Fitting a nanobody to a leucine loop in an NfeD-like protein

A leucine sits in a loop of the target, near an isoleucine and with acidic residues on either side, so a binder here meets greasy side chains and negative charge within one short stretch. The target is an NfeD-like C-terminal domain-containing protein from an unclassified Methylophaga, and the binder is a nanobody. Every structure and every verdict on binding below was computed, not measured.

Target sequence: MKSLVNSIQYLVVLVLIYPIYYVWQTDKVTDFCELIDAGMTKQRMIQLGEQASIKMIGPDDISLEGGKWVATVEPGAFISSDICVIKGAGNKVATARLFETEAP

Starting nanobody: QVQLQESGGGLVQAGGSLRLSCAASERVDHTYESGWYRQAPGKEREFVATIDEDGITKYADSVKGRFTISRDNAKNTVYLQMNSLKPEDTAVYYCAAYILVDKPVHEYWGQGTQVTVSS

Here is the predicted structure of the unmutated complex.
């Protein structure tokens, strides 16, 4: 029984599949972040996130007197490189920004 | 568990000054908007001042020009400098903030500090 053949098979799978999976997960977040425009409703933003099957945290309130909020979208990959941070007020998106590795 | 702790309250003569401080009990990931509210006996809690993460401040009309809210990011502490104090400023002052410790963001309140302005 020679484990060299098994090692080569695992290496081929890692070389072929992992980069594709990583790019796919990163592209989902990047594409979503570019789709979100200022003036879009909060409800529409949430709907688009559900349709794209992305991991969204929030919207969470961040304002005592102004109704401001933040939502964060992260890729599903084991190591996340890009995070979309979306800020808004009331029912409207104000900004959507892509940040590398370390969120705002 | 994160808690906000106010300090600096006390008794002062009219026309005097006090500085209130508000600090979190432990390290936090990020602090968004912070503010001060007050409640006099028999009255509803009222807004005093806020400072957002960009440093933009808001004040109640009754305190504009007399009170200043500020933040020391190195100490993670929010201050309320109260000048030209009036007996009408007598109240329990509460600190509040939106804080990220672990997602999601939550609203936190302190227990309050008494400020008494004698005539």
């Amino acid at each position: 029984m020679k484990s060299l053949v098994n090692s080569i098979q695992y290496l081929v799978v890692l070389v072929l599949i992992y980069p594709i999976y990583y790019v796919w997960q990163t592209d989902k977040v990047t594409d979503f972040c570019e789709l979100i425009d200022a003036g879009m409703t909060k409800q529409r933003m949430i709907q688009l996130g559900e349709q794209a099957s992305i991991k969204m945290i929030g919207p969470d309130d961040i304002s005592l007197e102004g109704g401001k909020w933040v939502a964060t979208v992260e890729p599903g990959a084991f190591i996340s490189s890009d995070i979309c941070v979306i800020k808004g007020a009331g029912n409207k998106v104000a900004t959507a920004r892509l940040f590398e590795t370390e969120a705002p | 568990q994160v808690q906000l702790q106010e300090s600096g309250g006390g008794l002062v003569q009219a026309g005097g000054s006090l500085r209130l401080s508000c600090a979190a009990s432990e390290r936090v990931d990020h602090t968004y908007e912070s503010g001060w509210y007050r409640q006099a006996p028999g009255k509803e809690r009222e807004f005093v001042a806020t400072i957002d993460e960009d440093g933009i401040t808001k004040y109640a009309d009754s305190v504009k020009g007399r009170f200043t809210i500020s933040r020391d990011n190195a100490k993670n502490t929010v201050y309320l400098q109260m000048n030209s104090l009036k007996p009408e400023d007598t109240a329990v002052y509460y600190c509040a903030a939106y804080i990220l410790v672990d997602k999601p963001v939550h609203e936190y309140w302190g227990q309050g500090t008494q400020v008494t302005v004698s005539s």

Residues are numbered sequentially along each chain, not by an antibody scheme. The leucine is the target's Leu64, in a loop segment running from Asp60 to Glu65. The starting nanobody met this segment with its framework and all three binding loops, CDR1, CDR2 and CDR3. Each trial made one substitution in the baseline, the best design up to that point.

Trial 1 was S34R, in CDR1, where the binder's Ser34 only grazed the target's Leu64. The modelled interaction got weaker. The variant could not be placed on the target reliably, so its contacts are unknown, but a long, charged arginine may have been hard to accommodate so close to the leucine.

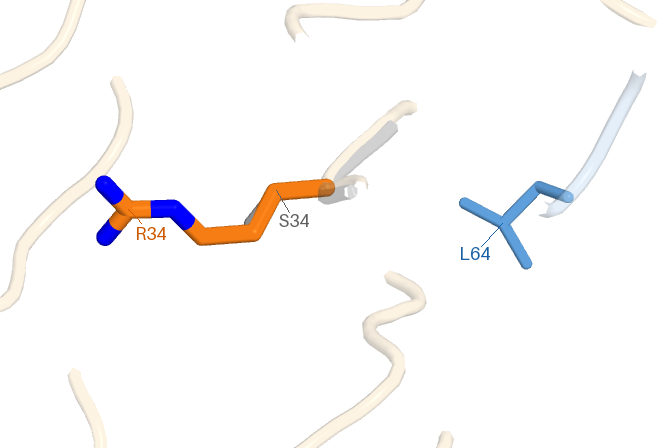
S34R beside the target's Leu64, with the variant laid onto the baseline pose, the old side chain in gray, the new one in orange and the target in blue. Each close-up shows one of several predicted models, with close polar atoms joined by dashes; the description keeps to bonds found in a majority of the models.

In trial 2, Y98H replaced a CDR3 tyrosine that lay along the target's Asp61, Ile62, Ser63 and Leu64. The predicted strength hardly moved, and the baseline stayed. Histidine rested against the same residues, which suggests that a smaller ring could cover this stretch about as well.

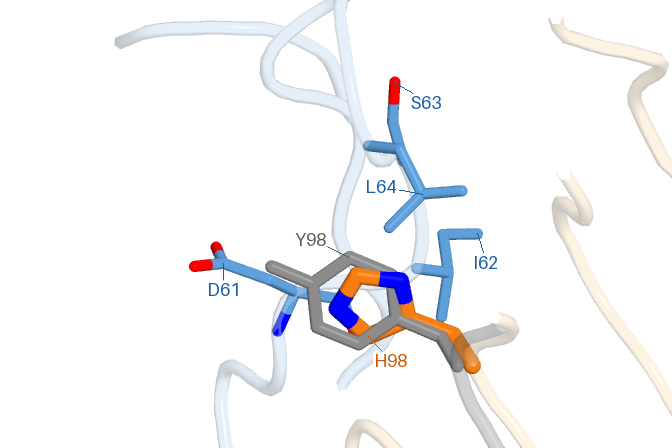
Y98H with the target's Asp61, Ile62, Ser63 and Leu64.

Trial 3 made E33Y in CDR1. The binder's Glu33 sat against the target's Ser63 and Leu64, hydrogen-bonded to the backbone of Leu64 and Glu65, and paired its own backbone with that of Ile62. With tyrosine, the modelled interaction became far weaker, and no dependable pose emerged. A carboxylate is well suited to accepting hydrogen bonds from a loop's backbone, and a bulky phenol probably could not reproduce that fit.

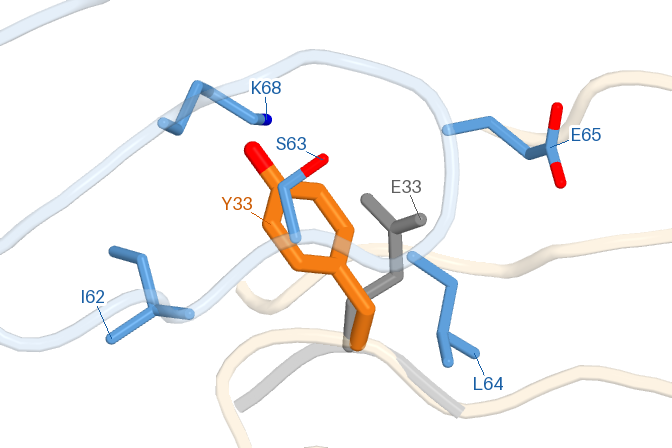
E33Y laid onto the baseline pose, with the target's Ile62 to Glu65 and Lys68.

Trial 4, Y32F, removed the hydroxyl from the neighboring CDR1 tyrosine, which leaned on the target's Ile62. The result was a weaker modelled interaction, with the binder's placement uncertain. The ring alone was apparently not enough, though the starting contacts do not explain what the hydroxyl contributed.

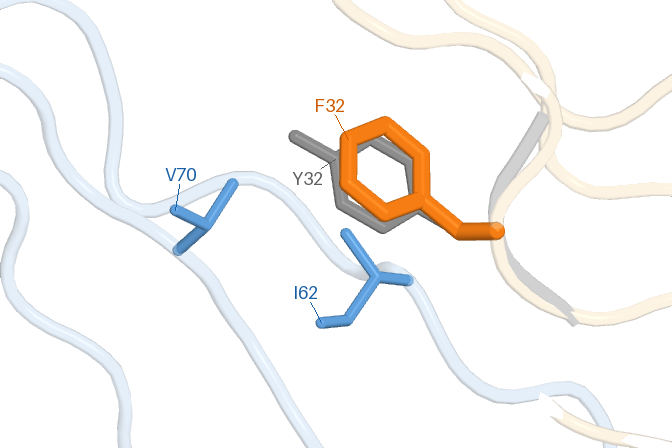
Y32F laid onto the baseline pose, near the target's Ile62 and Val70.

Y98L, in trial 5, put a branched aliphatic side chain where the binder's tyrosine had covered the target's Asp61 to Leu64. The modelled interaction was about as strong as before, and the substitution was not kept. The pose shifted, however, leaving Leu98 against the target's Ile62 and Val70. The binder's Tyr32 moved from the target's Ile62 to Val85, and its His30 met the target's Phe99. Its Glu33 lost the backbone bond to Ile62 and the contact with Ser63, and came near the like-charged Glu65. Gains and losses may have roughly cancelled.

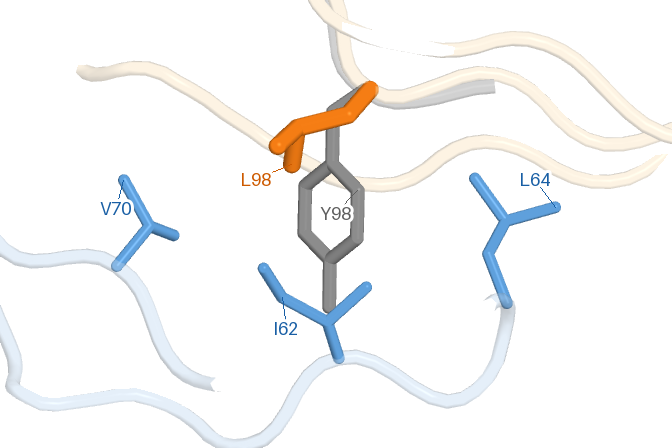
Y98L with the target's Ile62, Leu64 and Val70, with the old binder laid onto the new pose.

Trial 6 reversed a charge in CDR3 with E107R, at a glutamate that rested on the target's Leu64. This left the modelled interaction essentially unchanged, so glutamate stayed. Arginine touched Leu64 too, while the binder's Val105 lost its packing against the target's Asp60. Both side chains have a hydrocarbon stem, which may matter more to the leucine than the charge at the tip.

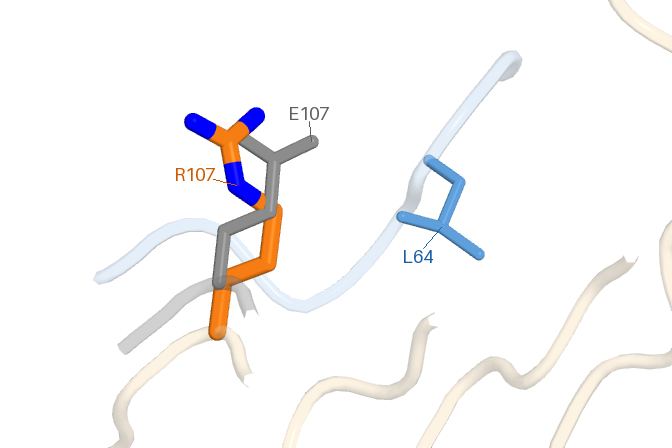
E107R next to the target's Leu64.

In trial 7, Y98K exchanged the CDR3 tyrosine lying along the target's Asp61 to Leu64 for a flexible, positive side chain. The modelled interaction got stronger, and this variant became the baseline. Lys98 covered the same target residues, although the binder's Glu33 lost its backbone pairing with Ile62. Lysine probably preserved the packing while bringing positive charge to an acidic loop, something neither leucine nor a mostly neutral histidine offered. No salt bridge appeared for Lys98 in this model, so the role of charge is an inference.

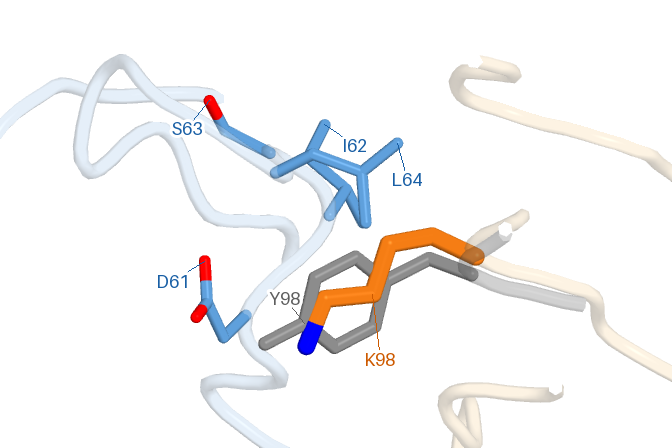
Y98K along the target's Asp61, Ile62, Ser63 and Leu64.

Trial 8 tested V105M on the design now carrying Lys98. Val105, in CDR3, made a backbone hydrogen bond to the target's Asp60 and nestled against Asp60 and Ile62. Methionine weakened the modelled interaction. It kept only the contact with Ile62, and the binder's Lys98 came away from the target's Asp61. The longer side chain may have held CDR3 too far from the loop for the backbone bond to form.

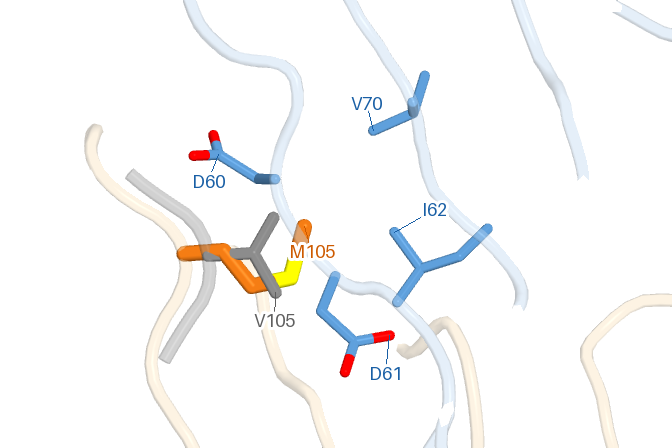
V105M with the target's Asp60, Asp61, Ile62 and Val70.

Y32Q followed in trial 9. In this baseline, the binder's Tyr32 lay against both the target's Ile62 and Val70, a strand residue. The modelled interaction came out far weaker, and the prediction gave no trustworthy arrangement of the pair. A flexible, polar glutamine was likely a poor replacement for a broad ring over these hydrophobic side chains.

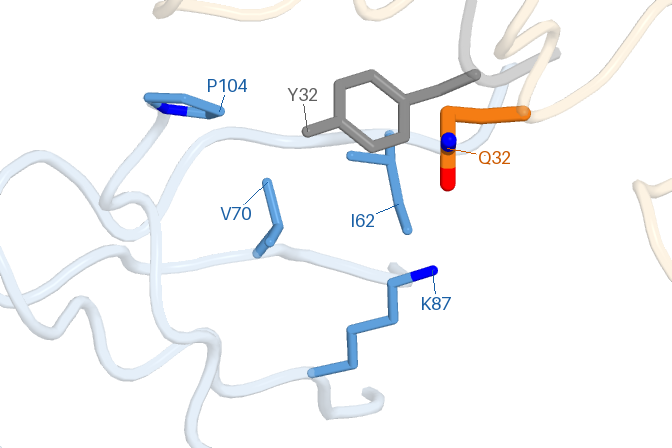
Y32Q with the target's Ile62, Val70, Lys87 and Pro104.

Trial 10 was E33M. The binder's Glu33 now touched the target's Ser63 and Leu64, hydrogen-bonded to the Leu64 backbone and formed a salt bridge with Lys68. Predicted strength fell sharply, and the variant had no reliable pose. Methionine has roughly the reach of glutamate but lacks its charge and is a poor hydrogen-bond partner. Together with the tyrosine result, this points to the carboxylate as the important feature.

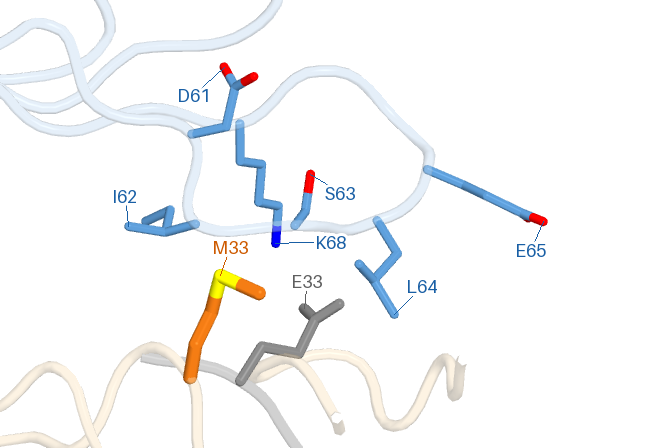
E33M with the target's Asp61 to Glu65 and Lys68.

In trial 11, E53K reversed the charge of a CDR2 glutamate that formed a salt bridge with Lys87, on a target strand. The modelled interaction got weaker. Lys53 hydrogen-bonded to the backbone of the target's Pro104 instead, and the binder's Glu33 lost its packing against Leu64. The new bond presumably did not make up for the lost pairing of opposite charges.

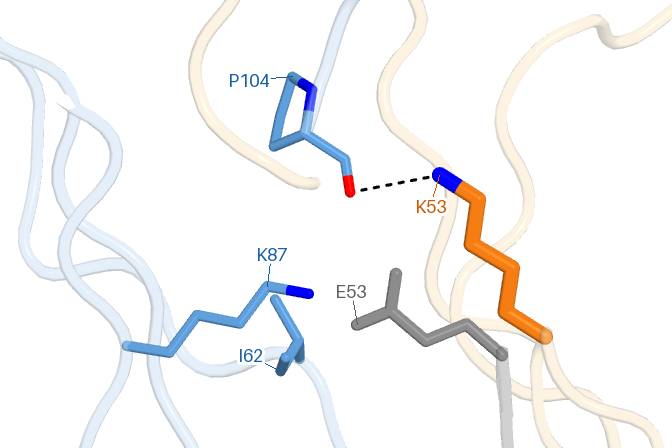
E53K with the target's Ile62, Lys87 and Pro104.

Trial 12, P104N, changed the binder's own Pro104, a CDR3 residue that just brushed the target's Asp60. A stronger modelled interaction resulted, and Asn104 joined Lys98 in the baseline. The asparagine settled against Asp60 and hydrogen-bonded to it, while Lys98 lost contact with the target's Asp61. Proline cannot donate a hydrogen bond, so placing a donor beside the aspartate is a likely reason for the gain, though a freer backbone could also have helped.

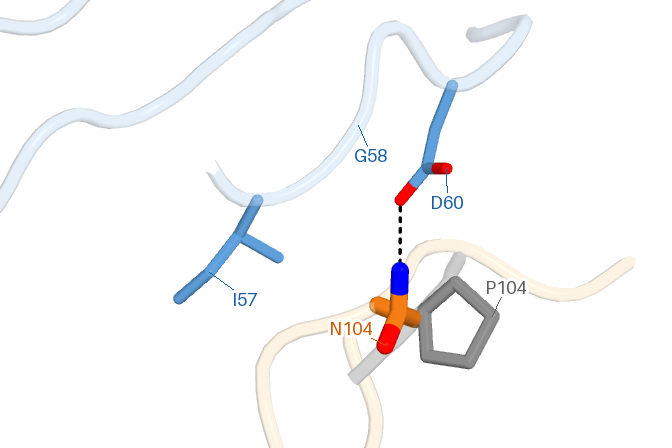
P104N with the target's Ile57, Gly58 and Asp60.

With Y32N, trial 13 put a short amide in place of the CDR1 ring covering the target's Ile62 and Val70. The modelled interaction became much weaker. Asn32 scarcely reached Ile62, the binder's Asn104 and Val105 lost their hydrogen bonds to Asp60, and its Glu107 left Leu64. There were new contacts as well: Lys98 formed a salt bridge with the target's Asp61 and bonded to the Ser63 backbone, and the binder's Leu100 met Val70. These apparently could not compensate for losing the ring and the bonds to Asp60.

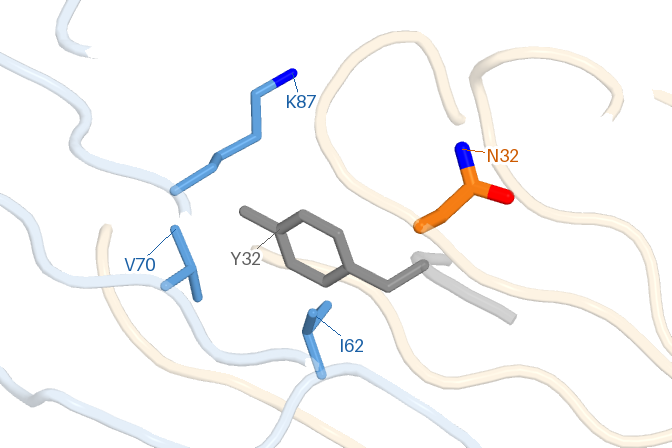
Y32N with the target's Ile62, Val70 and Lys87.

Trial 14 made V105Y, enlarging the CDR3 valine that touched the target's Asp60 and Ile62 and made a backbone hydrogen bond to Asp60. This greatly weakened the modelled interaction. Tyrosine still touched both residues and also reached Val70, but the backbone bond was gone. Elsewhere in the binder, Tyr32 lost the target's Val70, Lys103 lost Ile57, and Asn104 lost its hydrogen bond to Asp60. As with methionine, extra bulk seems to have disturbed a close fit.

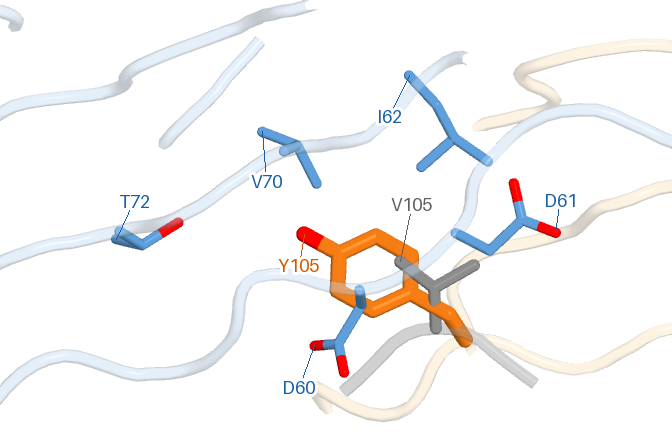
V105Y with the target's Asp60, Asp61, Ile62, Val70 and Thr72.

T50S, in trial 15, trimmed a methyl group from a CDR2 threonine in contact with the target's Leu64. The modelled interaction held about level, and threonine was retained. Ser50 had no consistent contact with the target, while the binder's Lys103 gained packing against the target's Glu74. The threonine's contact was probably either minor or offset by that gain.

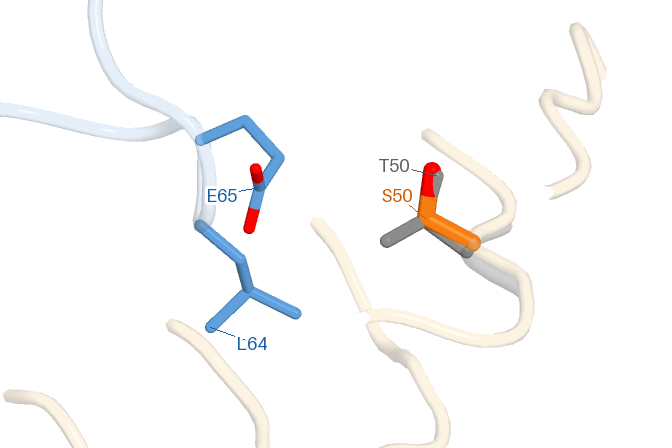
T50S near the target's Leu64 and Glu65.

Trial 16 was A97G, at a CDR3 alanine with only a glancing contact to the target's Leu64. There was no clear change in predicted strength, and the baseline stood. Glycine skimmed Leu64 just as lightly, and the binder's Lys98 regained the target's Asp61. The alanine's methyl group seems to have contributed little to the interface.

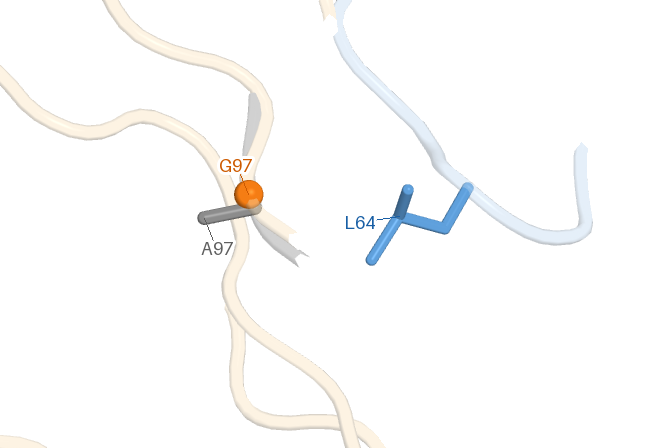
A97G near the target's Leu64.

In trial 17, Y32A cut the binder's tyrosine over the target's Ile62 and Val70 back to a methyl group. The modelled interaction was far weaker. Ala32 still touched Ile62 but not Val70, and the binder's Asn104 and Val105 both lost their hydrogen bonds to Asp60. The same bonds had gone with asparagine at position 32, suggesting that the tyrosine helped hold the target loop where CDR3 could engage it.

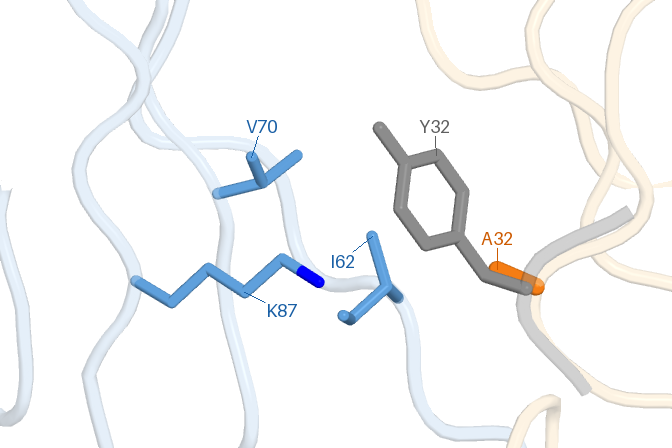
Y32A with the target's Ile62, Val70 and Lys87.

Trial 18, D29V, swapped a CDR1 aspartate that had no lasting contact with the target for a hydrophobic residue. The modelled interaction stayed about the same, and the substitution was not carried forward. Valine found no steady partner either, so this position probably lay outside the working interface.

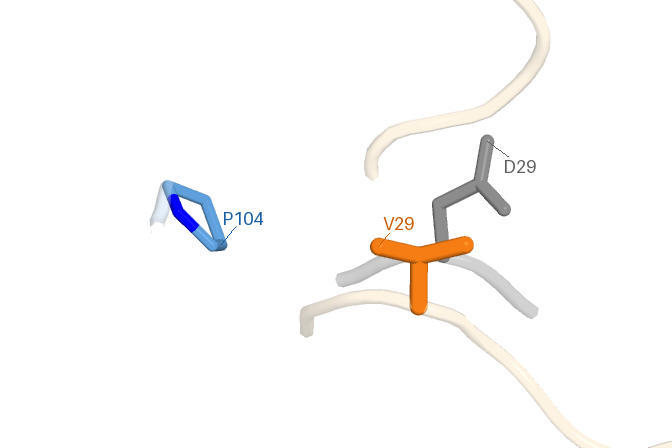
D29V with the target's Pro104.

The best design of the series was the one from trial 12, carrying Y98K and P104N, both in CDR3. Its modelled interaction was far stronger than that of the starting nanobody, although confidence in the predicted interface was only moderate.

Final nanobody: QVQLQESGGGLVQAGGSLRLSCAASERVDHTYESGWYRQAPGKEREFVATIDEDGITKYADSVKGRFTISRDNAKNTVYLQMNSLKPEDTAVYYCAAKILVDKNVHEYWGQGTQVTVSS

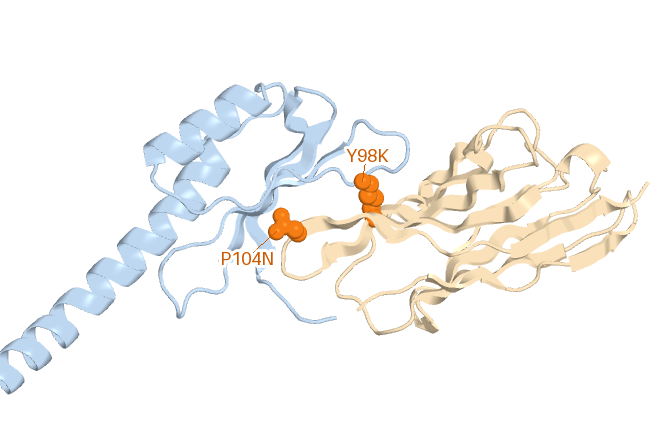
The whole final complex, with the target in pale blue, the binder in pale orange and the side chains changed by Y98K and P104N as orange spheres.

For this target, the predictions favored a binder that covers the hydrophobic side chains of the Asp60 to Glu65 loop while supplying partners for its backbone and its acids. In CDR1, that meant tyrosine at position 32, over the target's Ile62 and Val70, and glutamate at 33, bonded to the Leu64 backbone. In CDR3, it meant lysine at 98 along the acidic loop, a hydrogen-bond donor such as asparagine at 104 beside Asp60, and a compact valine at 105 that preserves the backbone bond to the same aspartate. In CDR2, glutamate was preferred to lysine at 53, opposite the target's Lys87. The binder's Tyr37 and Phe47 against Glu65, Asp52 against Lys68, Ala96 against Leu64 and Lys103 against Ile57 and Glu74 also belonged to the interface, but were never varied.

The predictions argued against replacing the binder's Tyr32, even with phenylalanine, removing the carboxylate at 33, putting arginine at 34, reversing the charge at 53 or adding bulk at 105. They were indifferent to the substitutions tried at binder positions 29, 50, 97 and 107.